User: The target is the thiamine pyrophosphate enzyme N-terminal TPP-binding domain-containing protein from a Chloroflexota bacterium.

Target sequence: MVQASPVALSEPAAAIVGELRRNEITHVVNVPDTHQRTLLAELARQSEMRLITACTEDEAIAISAGLWVGGQRPVLSIQHVGLLAAMNNLKGIAMDARIPTCMLVGYFGRDVTRPARENAARAIRLIEPTLDTWGVAYFPLERPEDLPVLARAYRYSTEHCEPSVVLIGAPTS

Starting minibinder: MREELQKLLAEVEEEIKKVPGEAAEDLIEAYDAIAKAFSENKDIPDERLEQAIERLEEIKERLKAAR

Predicted structure:
């Protein structure tokens, strides 16, 4: 029996890294897991952006805040389950303190033929309603033509001093 | 401008003492996040200092309103 293939990681990872570089992002703060292996590999192949690995999403958000205050241009790279676990820390740092916070959030395992709200997995169904309830702006990135949302989400966060989320669909490969 | 930030941090801390903790929880969290992030950095660009000062002034005014 052929093993179920991983979420296919295609040229979208390289395109994402290119767009981050084009927008002068200086740091990517991530929480280690296997869902973002291609993105992490692409980040490792370049030296203009530093990859910082945190133990938890709460810690990653705090590190991003320190980087921002220090004059850097950070983004986070986490998965949807980690975002759900870190919502209160996001509130304190990004909403209460209004420190710009831009997050790349993948919800791998999503059935892309259906809306996320209609997926079988509970965590996938909960992401968008959770963001809506907390008033967090989110920007879907599901197709190559969506790539400009990365810059848009970053500018939204820095211009409004509010959190922003790029929701990376399953076909980031 | 760093000196202005430090003075304002102290002023906000004093205002926090005058408000019941439950009524000011969000404002205290905001203050703590800002103070921590700035204490971790030696060289902070003027633009980020200005943003912090503006935000701390807002926090201070909201604490006074919550007294």

Expert: Every judgment of binding here rests on predicted complexes, so structures and outcomes alike are computed rather than measured.

User: The starting design is the reference for the first trial. Could N41D with R48Y boost binding?

Expert: No, predicted binding falls sharply, and the reference stands. Binder loop residue N41 hydrogen bonds to the backbone of target G66, while binder R48, in helix 3, bonds to the backbone of target W68 and Q72. Aspartate cannot donate to a backbone carbonyl, and tyrosine lacks arginine's flexible array of donors. Either edit could explain why the variant has no reliable placement on the target.

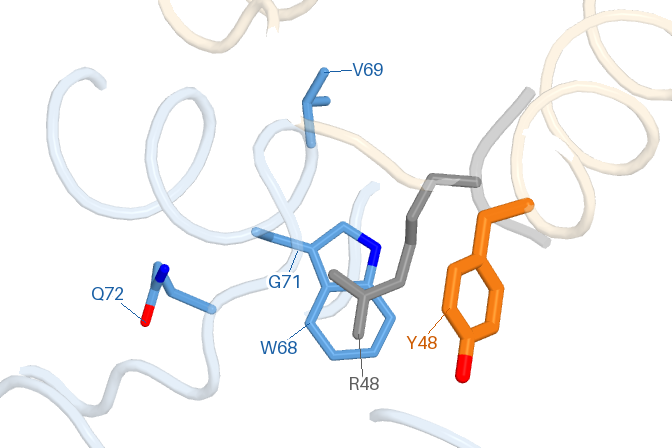
R48Y is overlaid on the reference pose, with the old side chain gray, the new one orange, and target W68, V69, G71 and Q72 blue. Only one of the repeated predictions is pictured each time, with dashes for its possible hydrogen bonds; a bond that most other predictions lack is treated as absent in the text.

User: Do E29L, A37D and F38R improve recognition of the target?

Expert: No, modelled recognition worsens greatly. On binder helix 2, E29 forms a salt bridge with target K91, and binder A37 and F38 rest against target V69. The edits remove the bridging charge and bring charged groups to a hydrophobic valine. Both seem costly, though the variant's position is too uncertain to show new contacts.

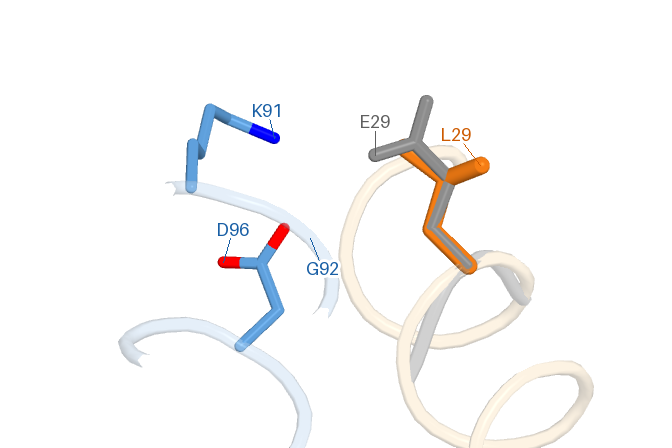
E29L is laid onto the reference pose beside target K91, G92 and D96.

User: Would D32N, N41A and R48K count as an affinity-maturing set?

Expert: No, they severely erode predicted affinity, leaving no dependable complex. Binder D32 has no consistent target contact, and alanine at binder position 41 cannot make a side-chain hydrogen bond. Lysine keeps the charge of binder R48 but may not reproduce the way its flat guanidinium group meets the target backbone. The trial cannot separate these effects.

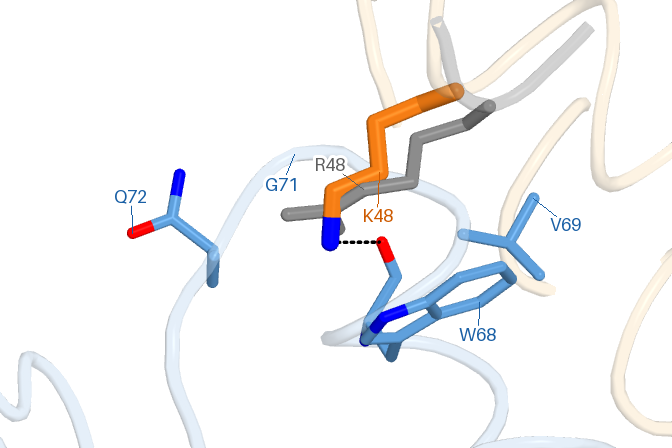
R48K is shown with target W68, V69, G71 and Q72.

User: What would you expect from A37S, N41M and I44P?

Expert: Expect much weaker binding. Binder A37 and I44 both touch target V69, and binder N41 lies against target G70. Serine adds polarity beside the valine, methionine needs more room than asparagine, and proline restricts the loop. With no trustworthy bound arrangement, it is unclear which of these matters.

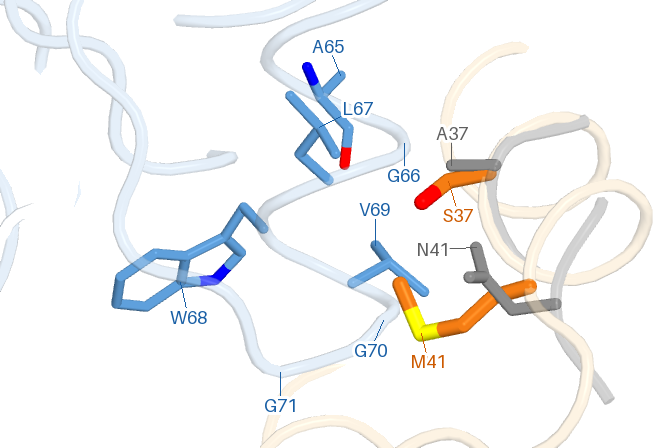
N41M and A37S are superimposed on the reference pose along target A65 through G71.

User: Gain, loss or no change from N41Y with R48V?

Expert: A large predicted loss. Binder N41 and R48 both hydrogen bond to the target backbone in the reference. Valine is short and has no side-chain donor, while tyrosine may crowd target G66 and G70. These are inferences, since the variant does not dock convincingly.

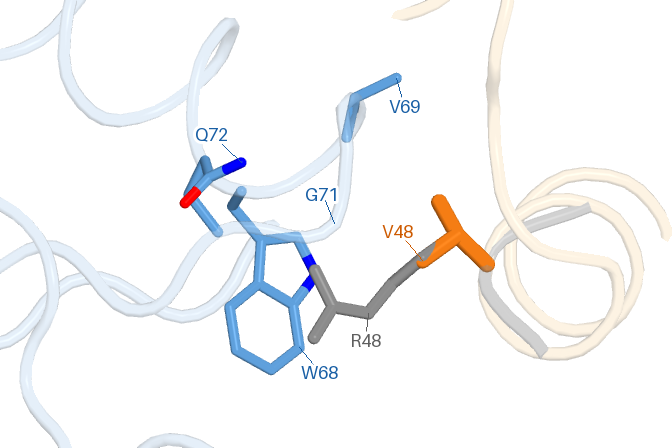
R48V is placed on the reference pose near target W68, V69, G71 and Q72.

User: True or false: with R48W and R55Y, the binder no longer binds as well as the reference.

Expert: True, it is predicted to bind far less well and finds no clear binding mode. Binder R55, in helix 3, lies against the similarly charged target R98, so tyrosine could ease repulsion. Any such benefit may be swamped at binder position 48, where a rigid tryptophan is unlikely to reproduce arginine's hydrogen bonds.

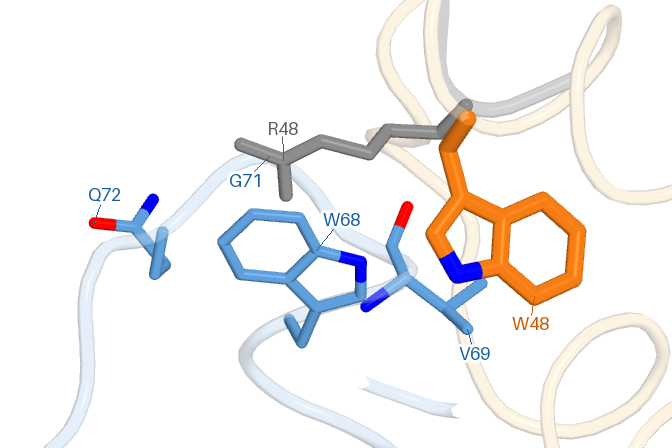
R48W is overlaid on the reference pose with target W68, V69, G71 and Q72.

User: Could D26L, A37I and F38W strengthen binding?

Expert: No, they are expected to weaken it greatly. Leucine cannot keep the salt bridge from binder D26, in helix 2, to target K91. The other edits keep the binder hydrophobic around target V69 but add bulk, possibly more than fits. The modelled placement is too doubtful to confirm a clash.

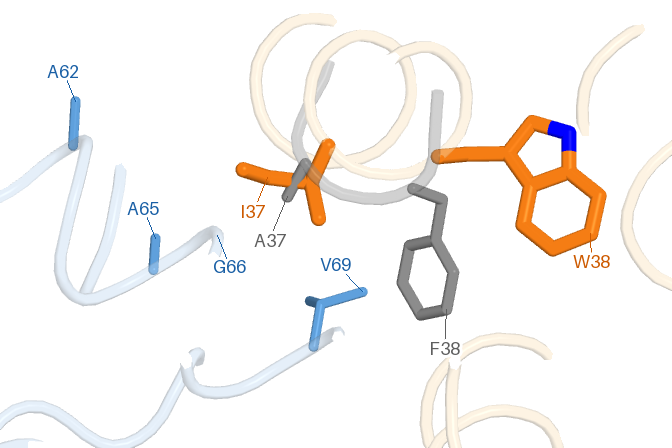
A37I and F38W are laid onto the reference pose by target A62, A65, G66 and V69.

User: Does D26N with I44M give better recognition?

Expert: No, predicted recognition is much worse, with no settled position on the target. Neutralizing binder D26 should ease repulsion from target D96, but it sacrifices the salt bridge to target K91. Methionine also replaces the branched binder I44 against target V69. The lost charge is a plausible cause, although it is not isolated.

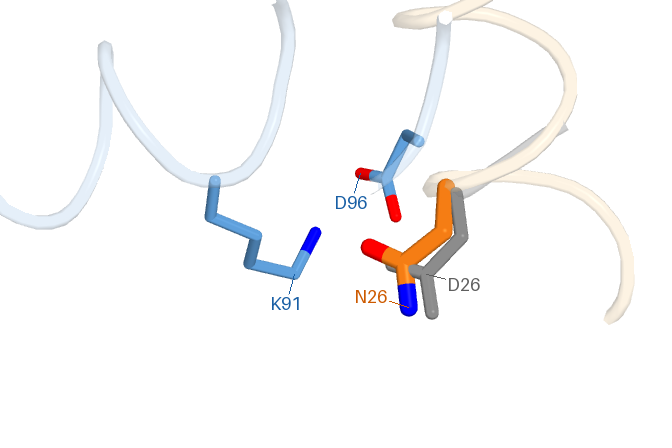
D26N is superimposed on the reference pose next to target K91 and D96.

User: Would I34N, F38Y and P45V mature affinity?

Expert: No, computed affinity drops steeply, and no new contacts can be trusted. Binder I34, in helix 2, touches target A97, binder F38 meets target V69, and binder loop residue P45 rests on target G70 and G71. Asparagine and tyrosine bring polar groups to nonpolar contacts, while valine may loosen a loop shaped by proline.

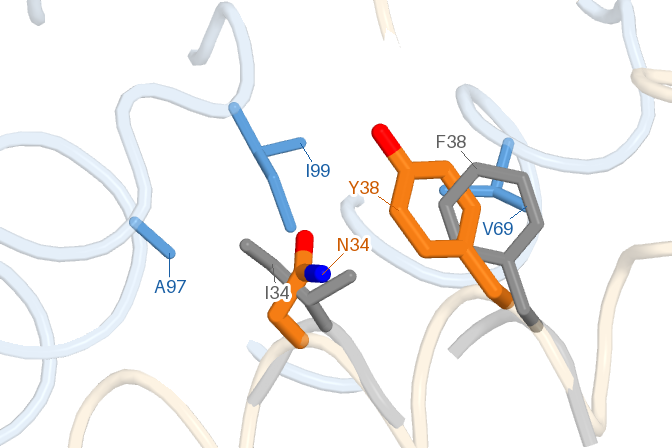
I34N and F38Y are placed on the reference pose with target V69, A97 and I99.

User: What should happen with I44F, P45N and R48Y?

Expert: Expect far weaker binding. Binder I44, P45 and R48 together cover the target stretch from W68 to Q72. The edits add bulky rings, free the loop backbone and remove arginine's donors all at once. That probably spoils the local fit, and no credible complex emerges.

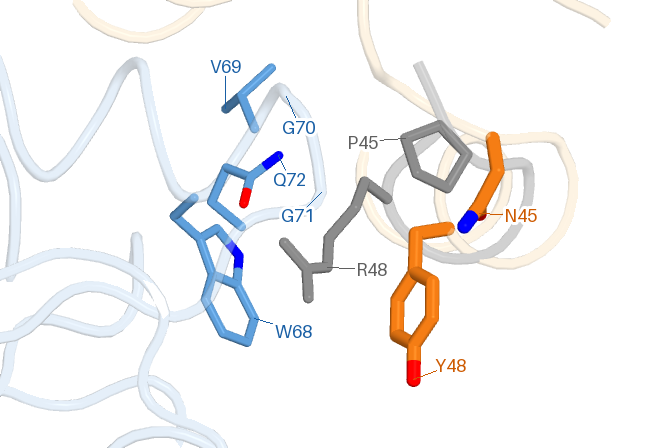
R48Y and P45N are overlaid on the reference pose along target W68 through Q72.

User: Is A33P with R48K a gain, a loss or no change?

Expert: A heavy loss in predicted binding, so the starting design is still the reference. Binder A33 touches target I93 from within helix 2, where proline would disrupt helical hydrogen bonding. Lysine may again be a poor substitute for binder R48. Either could account for the variant's uncertain placement.

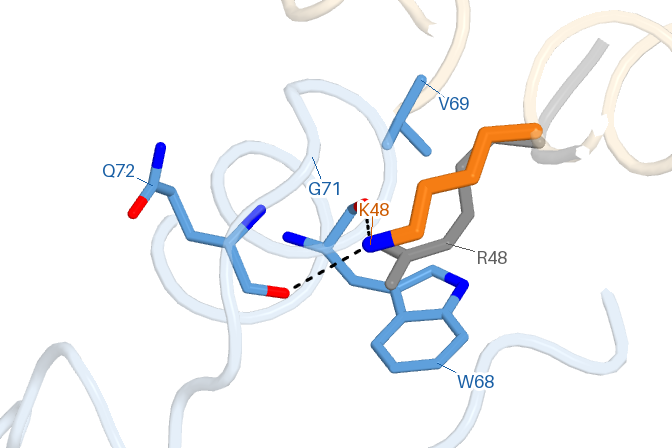
R48K appears beside target W68, V69, G71 and Q72.

User: True or false: E29D with I34L leaves the binder weaker than the reference.

Expert: False; it is predicted to bind better and becomes the reference. Binder D29 keeps the salt bridge to target K91 and remains near the like charge of target D96. Binder L34 still touches target A97 and now reaches target I99, suggesting that leucine's shape fills this hydrophobic patch better. Neither edit can take sole credit.

Elsewhere, binder Q51 gains contact with target W68, binder N41 leaves target G70, and binder R48 loses its bond to target Q72 while keeping the one to target W68.

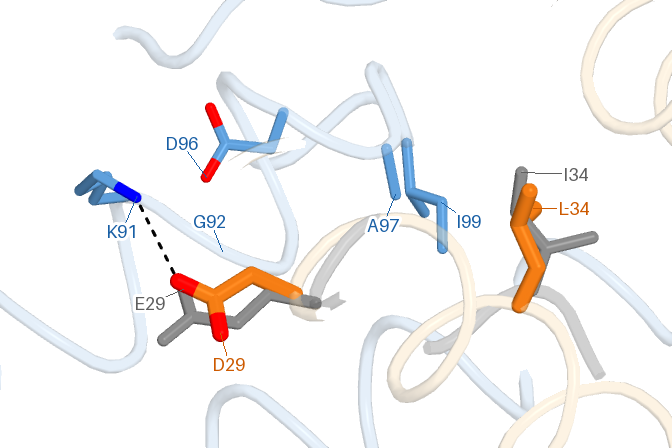
E29D and I34L are shown with target K91, G92, D96, A97 and I99.

User: Could D26W and R48L boost binding over this new reference?

Expert: No, modelled binding is far weaker, and the edits are dropped. Tryptophan cannot replace the salt bridge from binder D26 to target K91, nor can leucine replace the hydrogen bond from binder R48 to target W68. The variant has no well-defined docking, so the added hydrophobic surface apparently fails to compensate.

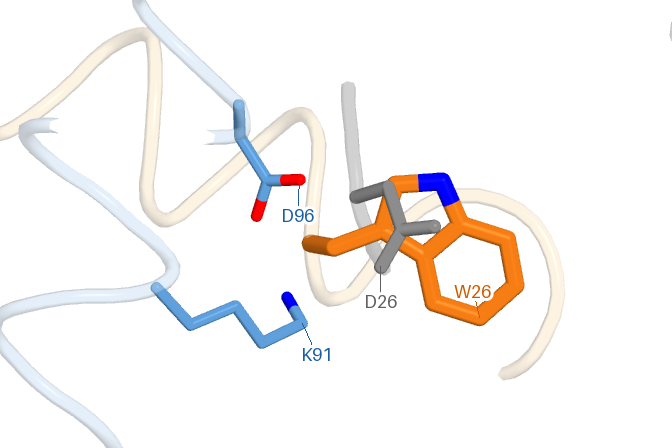
D26W is laid onto the reference pose near target K91 and D96.

User: Do E40L, N41A and I44P improve recognition?

Expert: Yes, predicted recognition improves, and all three join the reference. Binder E40, in helix 2, only grazes target G66, whereas leucine settles against it. Glycine's lack of a side chain may leave a surface that suits this nonpolar cover. Binder A41 gives up the hydrogen bond to target G66 but keeps contact with target V69. Binder P44 only brushes target V69 and G70, and binder Q51 loses contact with target W68.

N41A and I44P each appear in an earlier losing set, so those losses may reflect their companion edits or the different background.

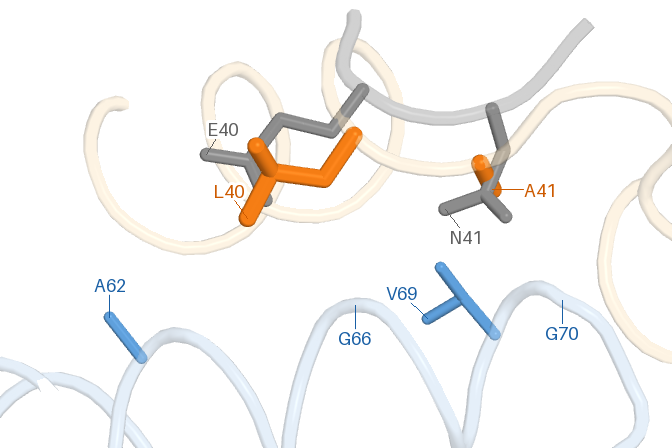
N41A and E40L are shown with target A62, G66, V69 and G70.

User: Would P44Y, P45V and R48Q be affinity-maturing?

Expert: No, they erode predicted affinity badly, and the reference holds. Removing both binder prolines may relax the loop that sets binder P45 against target G70 and G71. Glutamine can donate hydrogen bonds, but it is shorter than binder R48 and may miss the backbone of target W68. The complex is too uncertain to distinguish these explanations.

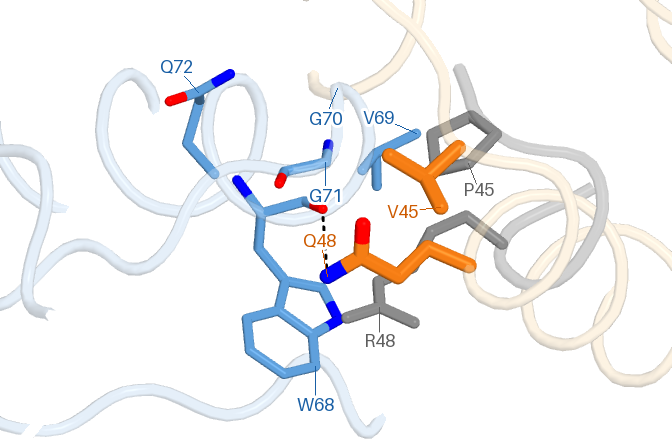
R48Q and P45V appear alongside target W68 through Q72.

User: What would you expect from Q51E, E54D and R55L?

Expert: Expect stronger binding, probably, and these helix 3 edits are carried forward. Binder R55 hydrogen bonds to the backbone of target A97 and R98, but also sits near the positive charge of R98. Leucine trades those bonds and that repulsion for nonpolar contact with target A97, plausibly a favorable exchange. Binder positions 51 and 54 make no persistent target contact before or after, so contacts do not explain any part they play.

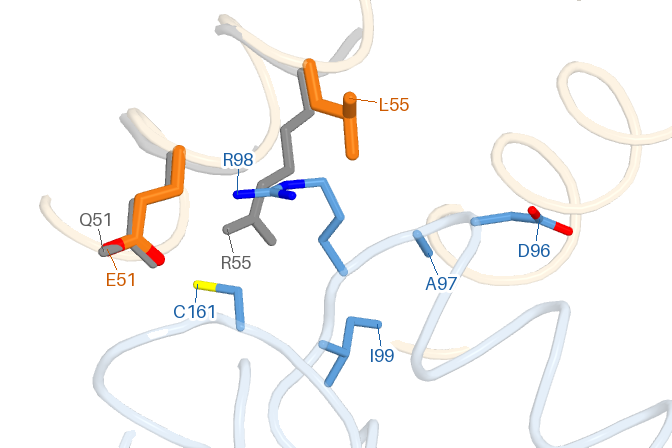
R55L and Q51E are shown with target D96, A97, R98, I99 and C161.

User: Which design is best overall?

Expert: The one carrying E29D, I34L, E40L, N41A, I44P, Q51E, E54D and R55L. It is predicted to bind far better than the start, with a confidently modelled interface.

Final sequence: MREELQKLLAEVEEEIKKVPGEAAEDLIDAYDALAKAFSLAKDPPDERLEEAIDLLEEIKERLKAAR

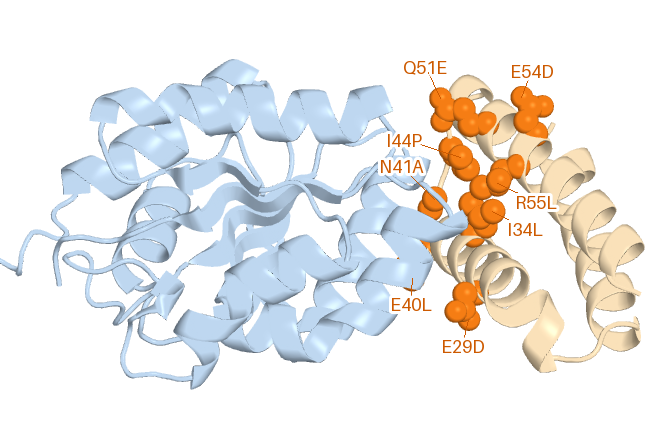
The whole final complex shows the target in pale blue and the binder in pale orange, with side chains that differ from the start as orange spheres.

User: What does this target want from a binder?

Expert: The predictions favor a helix with an acidic patch followed by a nonpolar face. Binder D26 and D29 pair with target K91, despite nearby target D96. Small binder residues A30, A33 and A37 fit against target A97, I93 and V69 respectively. Larger hydrophobic side chains flank them: binder L34 on target A97 and I99, binder F38 on target V69, and binder L40 on target G66.

Beyond that helix, they favor binder P45 against target G70 and G71, binder R48 bonded to the backbone of target W68, and an uncharged leucine at binder position 55 against target A97. Binder positions 41 and 44 can accept alanine and proline, at least alongside L40.

They argue against neutralizing the binder's acidic pair, putting proline at position 33, or adding polarity or bulk at positions 37 and 38. Every variant replacing binder R48 is predicted to bind far worse, even with lysine. Because all edits come in groups, these preferences are inferred from combinations rather than established for single residues.